# Reading a minibinder interface, swap by swap

The target is a deazaflavin-dependent oxidoreductase of the nitroreductase family.

Target sequence: MNDWNDRIIKEFRDNGGQVGGQFAGAPLLLLHTVGAKSGQPRLNPMMYQKVDNGYAVFASKAGAPSHPDWYHNLRTHPRVKAEIGTDTIDLVARVAAGDERERIWTAQKTAYPGFAEYEAKTTREIPVVVLEAAP

Starting minibinder: NSPKISEEEFAKFLREARKSEEGQRRFVKMLKEKLGLDVTFKELTGFFAVIKMMGDEDFEFMVKQLAKLVKEGDKEKLLEDMNDAQEYIQ

Structure prediction before any mutation:
């Protein structure tokens, strides 16, 4: 039986990385991770922000009190892939800290105020993850 | 055994959860009392945010899929799919 996420993934792949409706015009990628416990491939659609050395993604989990599973996956297995547009890109994940994190996070909340709402709902610091091109 | 929940009853609880915090709390209570699922309101905060932001068509598709899992008795997949929804909207 298909995962209900399959509808977003199919639309993304059928339309050159674009998803309509409430996501129209939003920069989206499909993140491929390896399950931290299972070792199984995982695939998650999410918003990204283009940054100097790659792409930033946000472990917001809509303001839930725990980090999303994909965050734990990439902490264990930082070599990941992202589908962006029609490309699949090999990337290495790192967690942004300090001024870098604050600049990226502030820009995200400015562009998409819903992220400020997620931040307000939780006491955990939402990780900002930078996906950098593998050399 | 005891109290059962139909697809239609589950769908009604989920639709009410989309409408209000009171509906969300009733949904959590229903999961425990009707399905034996011990999930806290705090653990579902992200899920509730997702269903409130979804367009109507996507939400009704989710209702149909989750209600089907309830009918089939697949509680593990139900929780997995609800958890996956929380990771979907970043």

Every structure and binding outcome described here comes from a computational prediction rather than a measurement.

## 1. Can leucine stand in for Tyr88?

The first mutant makes the swap Tyr88→Leu in the starting binder, which is the baseline until a mutant outranks it. This loop tyrosine rests against the target's Trp4, Ile8 and Phe23.

Result: The swap is predicted to be strongly deleterious, and the binder has no reliable placement on the target. Leucine is hydrophobic, but probably cannot cover this patch as a broad aromatic ring does.

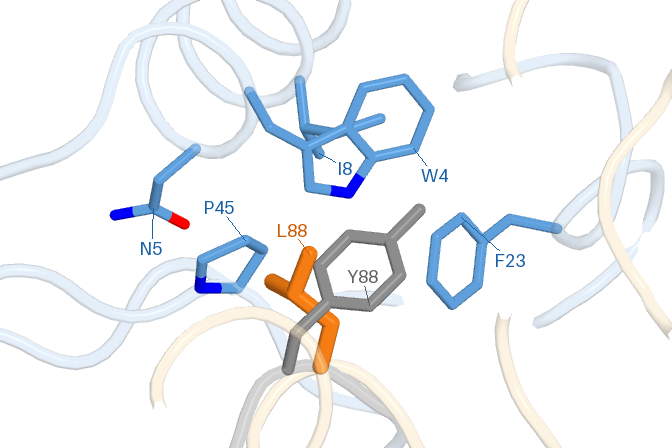
Tyr88→Leu, with the old side chain in gray, the new one in orange, and target residues including Trp4, Ile8 and Phe23 in blue. Only one of the repeated predictions is pictured each time, with dashes for its possible hydrogen bonds; the text counts only contacts that most of the models share.

## 2. What do two positive charges do in helix 5?

This mutant combines Gln86→Arg and Glu87→Lys. Gln86 lies against target Lys61. Glu87 hydrogen-bonds to the target's Asn44 and Asp69 backbone, nestling against its Pro68, Asp69 and Trp70.

Result: The predicted effect is strongly negative, with no trustworthy bound arrangement. Repulsion from target Lys61 and loss of the glutamate's hydrogen bonds are both plausible causes.

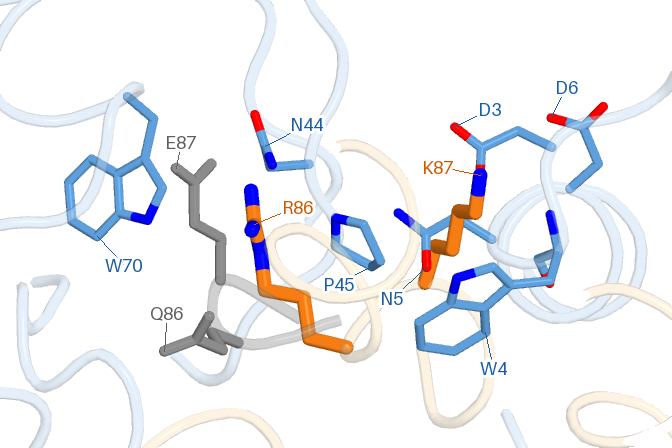
Gln86→Arg and Glu87→Lys, laid onto the baseline's pose, with target residues including Trp4, Asn44 and Trp70.

## 3. Is there room for bulk at positions 85 and 89?

The swaps are Ala85→Arg and Ile89→Trp. Ala85, in helix 5, touches target Trp4, while the loop residue Ile89 has no consistent partner in this baseline.

Result: The pair is predicted to be very harmful, and the binder's position becomes uncertain. Crowding is a reasonable guess, though neither swap can be blamed alone.

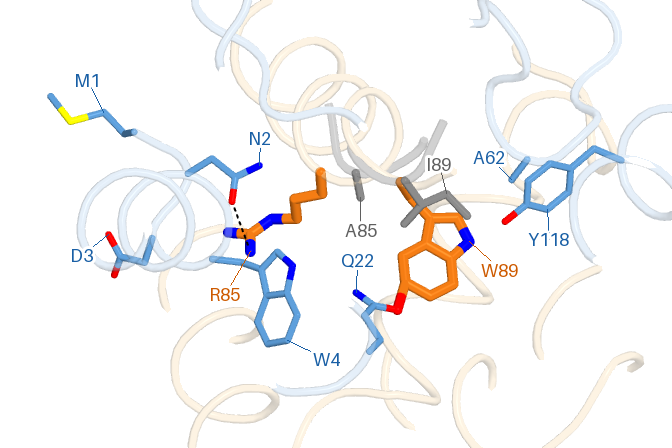
Ala85→Arg and Ile89→Trp, with target residues including Trp4, Gln22 and Tyr118.

## 4. What if two polar residues turn hydrophobic?

Thr45→Ile in helix 3 comes with Gln86→Met in helix 5. Thr45 grazes target Gly63, and Gln86 leans on target Lys61.

Result: This mutant is expected to be a much stronger binder and becomes the baseline. Ile45 meets target Lys121, Met86 stays against target Lys61, and binder Asp81 gains a hydrogen bond to target Asn2. Lysine's long hydrocarbon stem may suit these nonpolar neighbours, but their contributions cannot be separated.

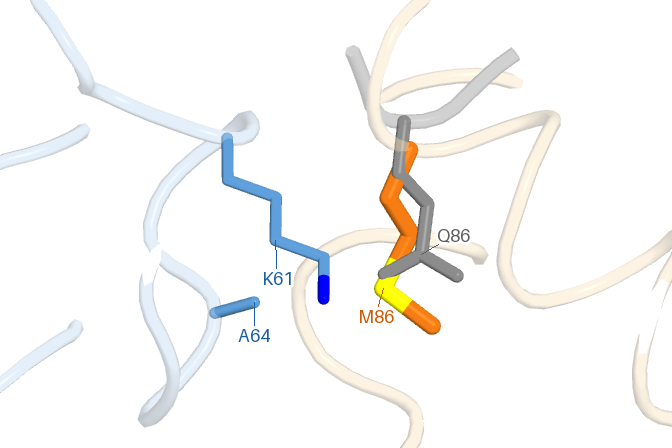
Gln86→Met beside target Lys61 and Ala64.

## 5. Does position 61 need its ring?

Phe61→Leu shrinks a helix 4 side chain that touches target Trp4.

Result: The swap is predicted to be beneficial and joins the baseline. Leu61 contacts target Asp3 and Arg7. The binder's Met54 and Asp58 now reach target Trp4, and its Glu57 reaches target Arg7. Meanwhile, binder Leu66 leaves Trp4, and binder Asp81 loses its hydrogen bonds to target Asn2 and Trp4. The smaller side chain seems to let the surfaces settle together differently.

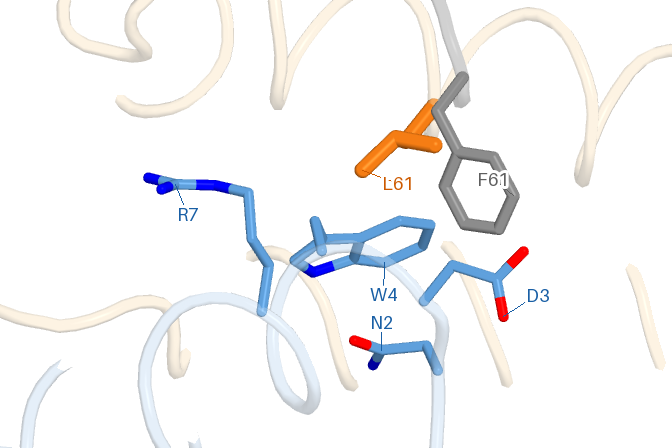
Phe61→Leu with target Asn2, Asp3, Trp4 and Arg7.

## 6. Can packing replace charge at position 58?

Asp58→Ile changes a helix 4 residue that touches target Trp4 and forms a salt bridge with target Arg7.

Result: The predicted effect is negative, so Asp58 stays. Isoleucine touches both target residues but cannot pair with a charge. Binder Glu57 picks up a salt bridge to Arg7, apparently without making up for the original bridge or for packing lost elsewhere.

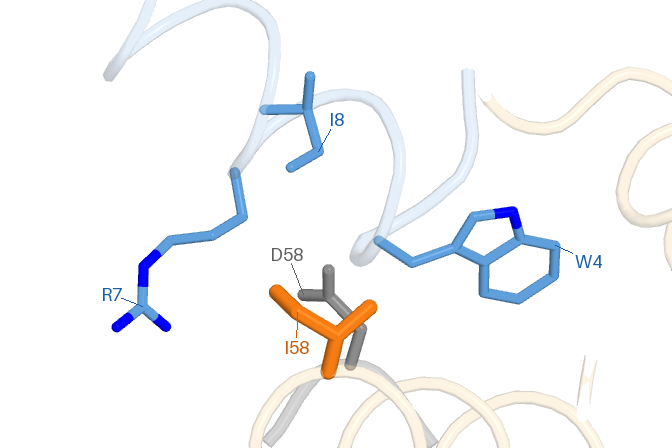
Asp58→Ile with target Trp4, Arg7 and Ile8.

## 7. How do a charge reversal and a new last residue fare?

This mutant pairs Asp84→Arg with Gln90→Met. Asp84, in helix 5, sits near the similarly charged target Asp69. The terminal Gln90 hydrogen-bonds to the target's Ser60 and the backbones of its Met47, Lys61 and Ala62, and also touches its Tyr118.

Result: Together the swaps are predicted to be highly deleterious. Met90 keeps only the Tyr118 contact, while Arg84 lands near target Arg42. The mutant probably suffers from dismantling a polar network while trading one repulsion for another.

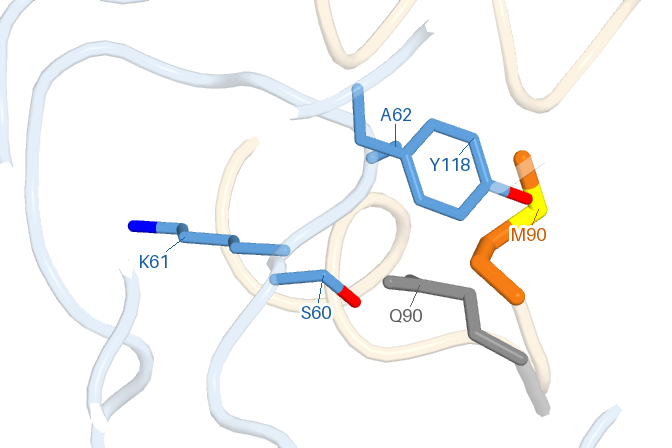
Gln90→Met with target Ser60, Lys61, Ala62 and Tyr118.

## 8. Does a residue off the interface matter?

Phe47→Leu alters a helix 3 position with no lasting target contact.

Result: The swap is predicted to be helpful and is carried into the baseline. Leu47 has no regular target partner either, so the contacts do not explain the gain.

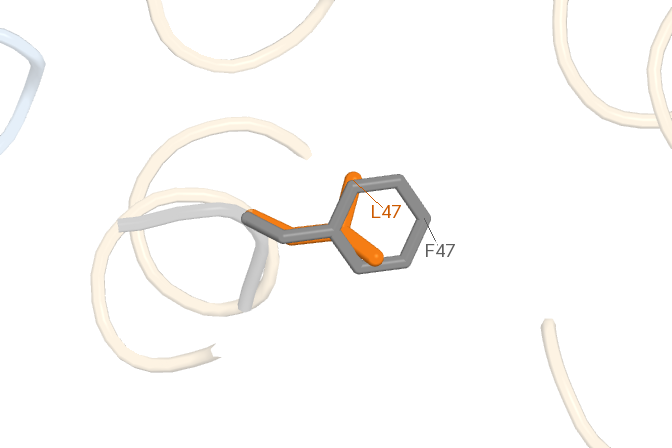
Phe47→Leu, with no target residue near enough to draw.

## 9. What does proline do in the tail?

The swap is Ile89→Pro. In the current baseline, Ile89 sits among the target's Ile8, Phe23, Leu28 and Pro45.

Result: The change is predicted to be neutral, and the baseline stands. Proline keeps these partners except Leu28, which may be enough hydrophobic contact. Binder Tyr88 gains a hydrogen bond to target Gln22 as binder Met53 loses one.

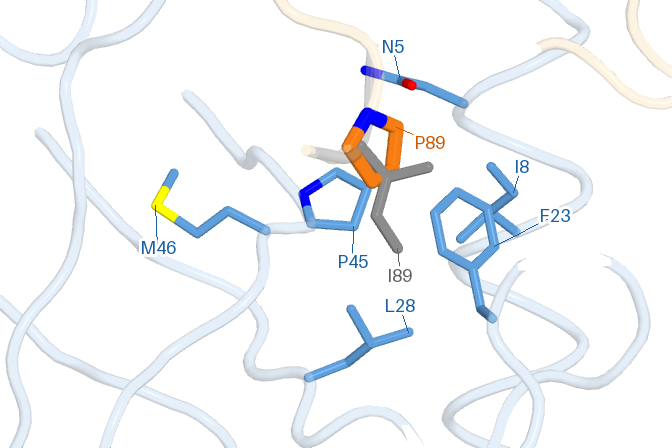
Ile89→Pro with target residues including Ile8, Phe23, Leu28 and Pro45.

## 10. Does an aromatic ring suit position 62?

Met62→Phe replaces a flexible helix 4 side chain lying against target Trp4.

Result: A much weaker binder is expected. Phe62 still touches Trp4, but binder Leu61 loses contact with target Arg7. The rigid ring may disturb a fit to which methionine can adapt.

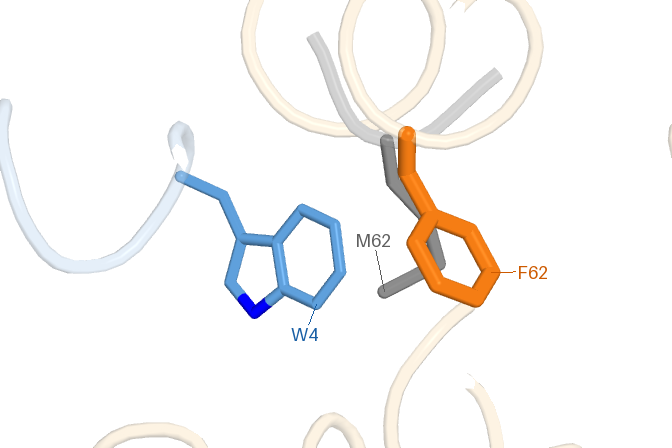
Met62→Phe beside target Trp4.

## 11. How does helix 5 respond to larger hydrophobic residues?

Here Asn83→Trp accompanies Ala85→Ile. Asn83 hydrogen-bonds to target Lys61, and Ala85 abuts target Trp4.

Result: The predicted effect is sharply negative. Trp83 only brushes Lys61, Ile85 remains on Trp4, and binder Glu87 loses its hydrogen bond to target Asn44. Added bulk at either position could be shifting the helix away from its polar partners.

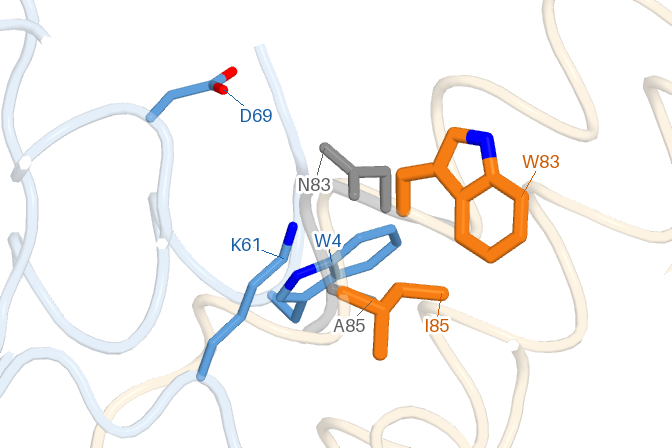
Asn83→Trp and Ala85→Ile with target Trp4, Lys61 and Asp69.

## 12. What about methionine at 50 and phenylalanine at 87?

The swaps are Val50→Met and Glu87→Phe. Val50, in helix 3, skims target Ala62. Glu87 hydrogen-bonds to the target's Asn44 and Asp69 backbone and touches its Pro68.

Result: This combination is predicted to be very harmful, leaving no dependable bound structure. Phenylalanine cannot make the glutamate's hydrogen bonds, a likely cause, although Met50 may contribute.

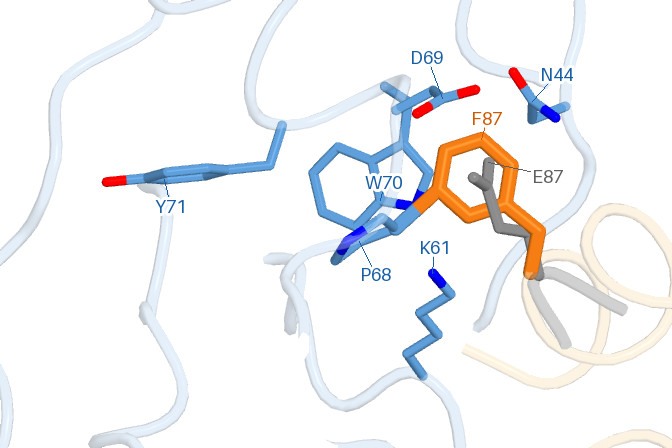
Glu87→Phe with target residues including Asn44, Pro68, Asp69 and Trp70.

## 13. Does the charge on Lys42 count?

Lys42→Gln removes a positive charge from helix 3, where the lysine makes glancing contact with target Pro65.

Result: The swap is predicted to be harmless but brings no advantage, so it is not kept. Gln42 hydrogen-bonds to the backbone of target Lys121, perhaps merely replacing a bond to water.

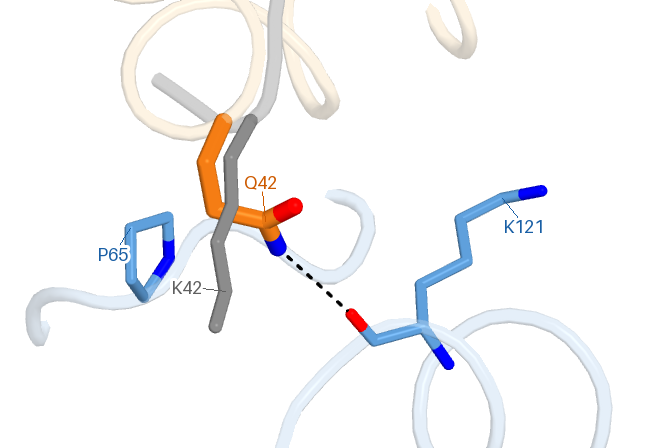
Lys42→Gln with target Pro65 and Lys121.

## 14. Can a flexible chain do the job of Tyr88?

Tyr88→Met revisits the loop tyrosine, which in this baseline rests on target Trp4.

Result: The mutant is expected to be a far weaker binder. Met88 still reaches Trp4, but the binder's Glu57, Asp58 and Leu61 lose packing with target Arg7, Trp4 and Asp3, respectively, even as helix 5 gains contacts. Taken with the leucine mutant, this suggests that hydrophobicity alone cannot replace tyrosine's shape.

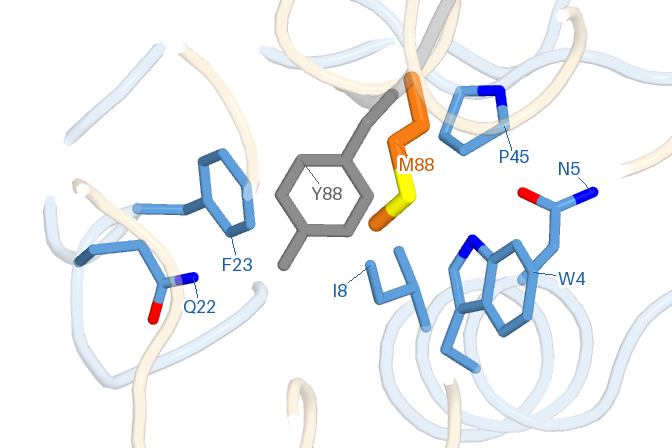
Tyr88→Met with target residues including Trp4, Ile8 and Phe23.

## 15. What happens when a shorter acid joins the proline?

Glu57→Asp is combined with Ile89→Pro. Glu57, in helix 4, lies along target Arg7, and Ile89 touches target Ile8, Phe23, Leu28 and Pro45.

Result: The pair is predicted to be neutral and is not adopted. Asp57 has no stable target contact, and Pro89 again misses Leu28. Since proline alone is also neutral, the Glu57 contact looks dispensable.

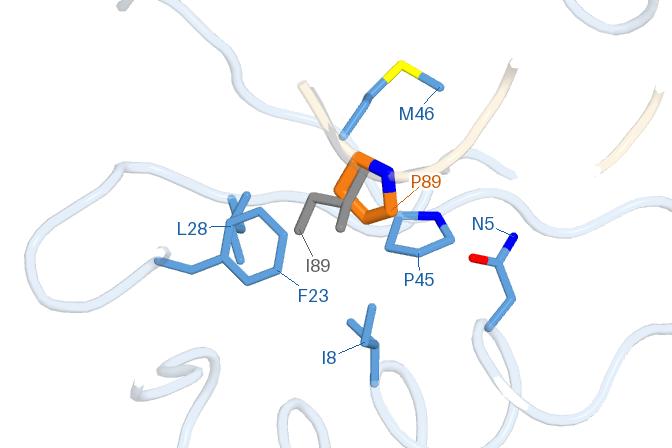
Ile89→Pro among target residues including Ile8, Phe23, Leu28 and Pro45.

## 16. Which charge does position 87 prefer?

Glu87→Lys now comes alone. The glutamate hydrogen-bonds to the target's Asn44 and Asp69 backbone, yet sits close to that aspartate's negative charge.

Result: The reversal is predicted to be severely deleterious, and the binder cannot be placed with confidence. Lysine might attract Asp69, but its side chain cannot accept hydrogen bonds, which may matter more here.

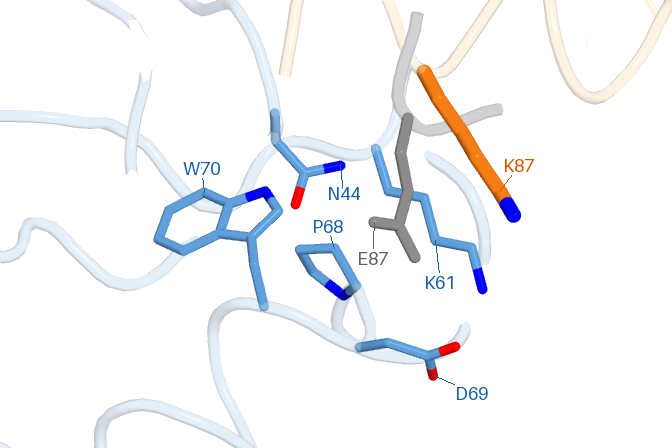
Glu87→Lys with target Asn44, Lys61, Pro68, Asp69 and Trp70.

## 17. Does the length of that acid matter?

Glu87→Asp keeps the charge but shortens the side chain that reaches target Asn44, Pro68 and Asp69.

Result: The predicted effect is negligible, and Glu87 stays. Asp87 loses the hydrogen bonds and makes only light contact with its surroundings, including target Lys61. Those exact bonds therefore seem optional. Negative charge near Lys61, or simply a compact polar group, may be what lysine and phenylalanine fail to supply.

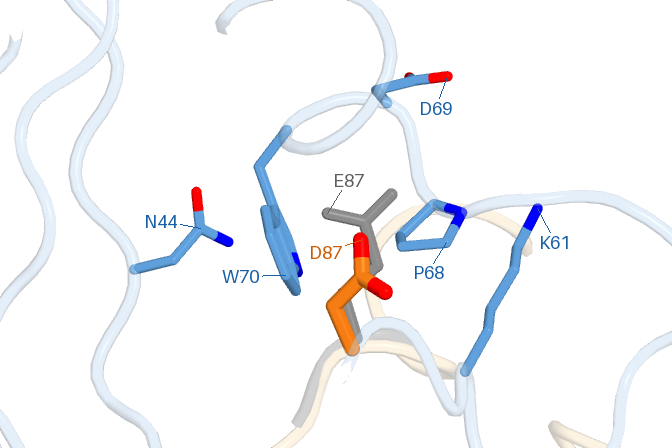
Glu87→Asp with target Asn44, Lys61, Pro68, Asp69 and Trp70.

## 18. What do swaps near both ends of the chain do?

Ser2→Pro and Ile89→Val both fall in loops. Ser2 has no persistent target contact, while Ile89 meets target Ile8, Phe23, Leu28 and Pro45.

Result: The mutant is predicted to be neutral, leaving the baseline unchanged. Pro2 finds no partner, and Val89 keeps all but Leu28. As with proline at 89, a smaller nonpolar residue appears sufficient.

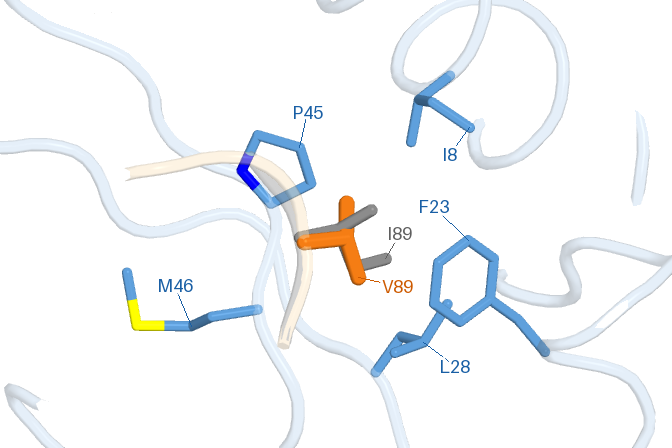
Ile89→Val with target residues including Ile8, Phe23, Leu28 and Pro45.

## The best design

Mutant 8 ranks highest, carrying Thr45→Ile, Phe47→Leu, Phe61→Leu and Gln86→Met. It is expected to be a much stronger binder than the starting design, and its interface is predicted with confidence.

Final sequence: NSPKISEEEFAKFLREARKSEEGQRRFVKMLKEKLGLDVTFKELIGLFAVIKMMGDEDFELMVKQLAKLVKEGDKEKLLEDMNDAMEYIQ

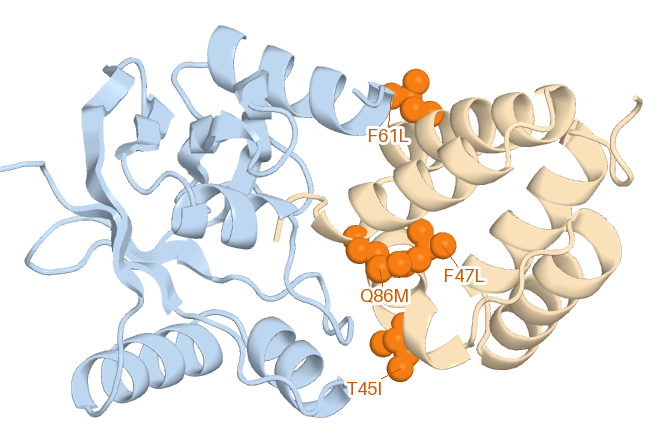
The whole final complex, with the target in pale blue, the binder in pale orange and side chains that differ from the start as orange spheres.

## What this target wants from a binder

The predictions favor a close fit around target Trp4, supplied by the binder's Met54, Asp58, Met62, Gln65, Ala85 and Tyr88. Shape seems to matter position by position: tyrosine beats leucine or methionine at 88, whereas methionine beats phenylalanine at 62. Next to target Arg7, the preferred binder residues are leucine at 61 and a salt-bridging aspartate at 58.

Along helix 5 and the tail, the predictions favor an acid of either length at 87 and keeping the hydrogen-bonding Asn83 and Gln90, though those two are changed only in pairs. Position 89 accepts isoleucine, valine or proline against target Ile8, Phe23 and Pro45. Nonpolar residues at 45 and 86 are jointly favored against target Lys121 and Lys61, and leucine is favored at 47 for reasons the contacts do not reveal.

The clearest things to avoid are lysine at 87, phenylalanine at 62, and losing the ring at 88 or the charge at 58. Paired swaps also advise caution with bulk at 85, since both mutants that enlarge this alanine are predicted to be very harmful.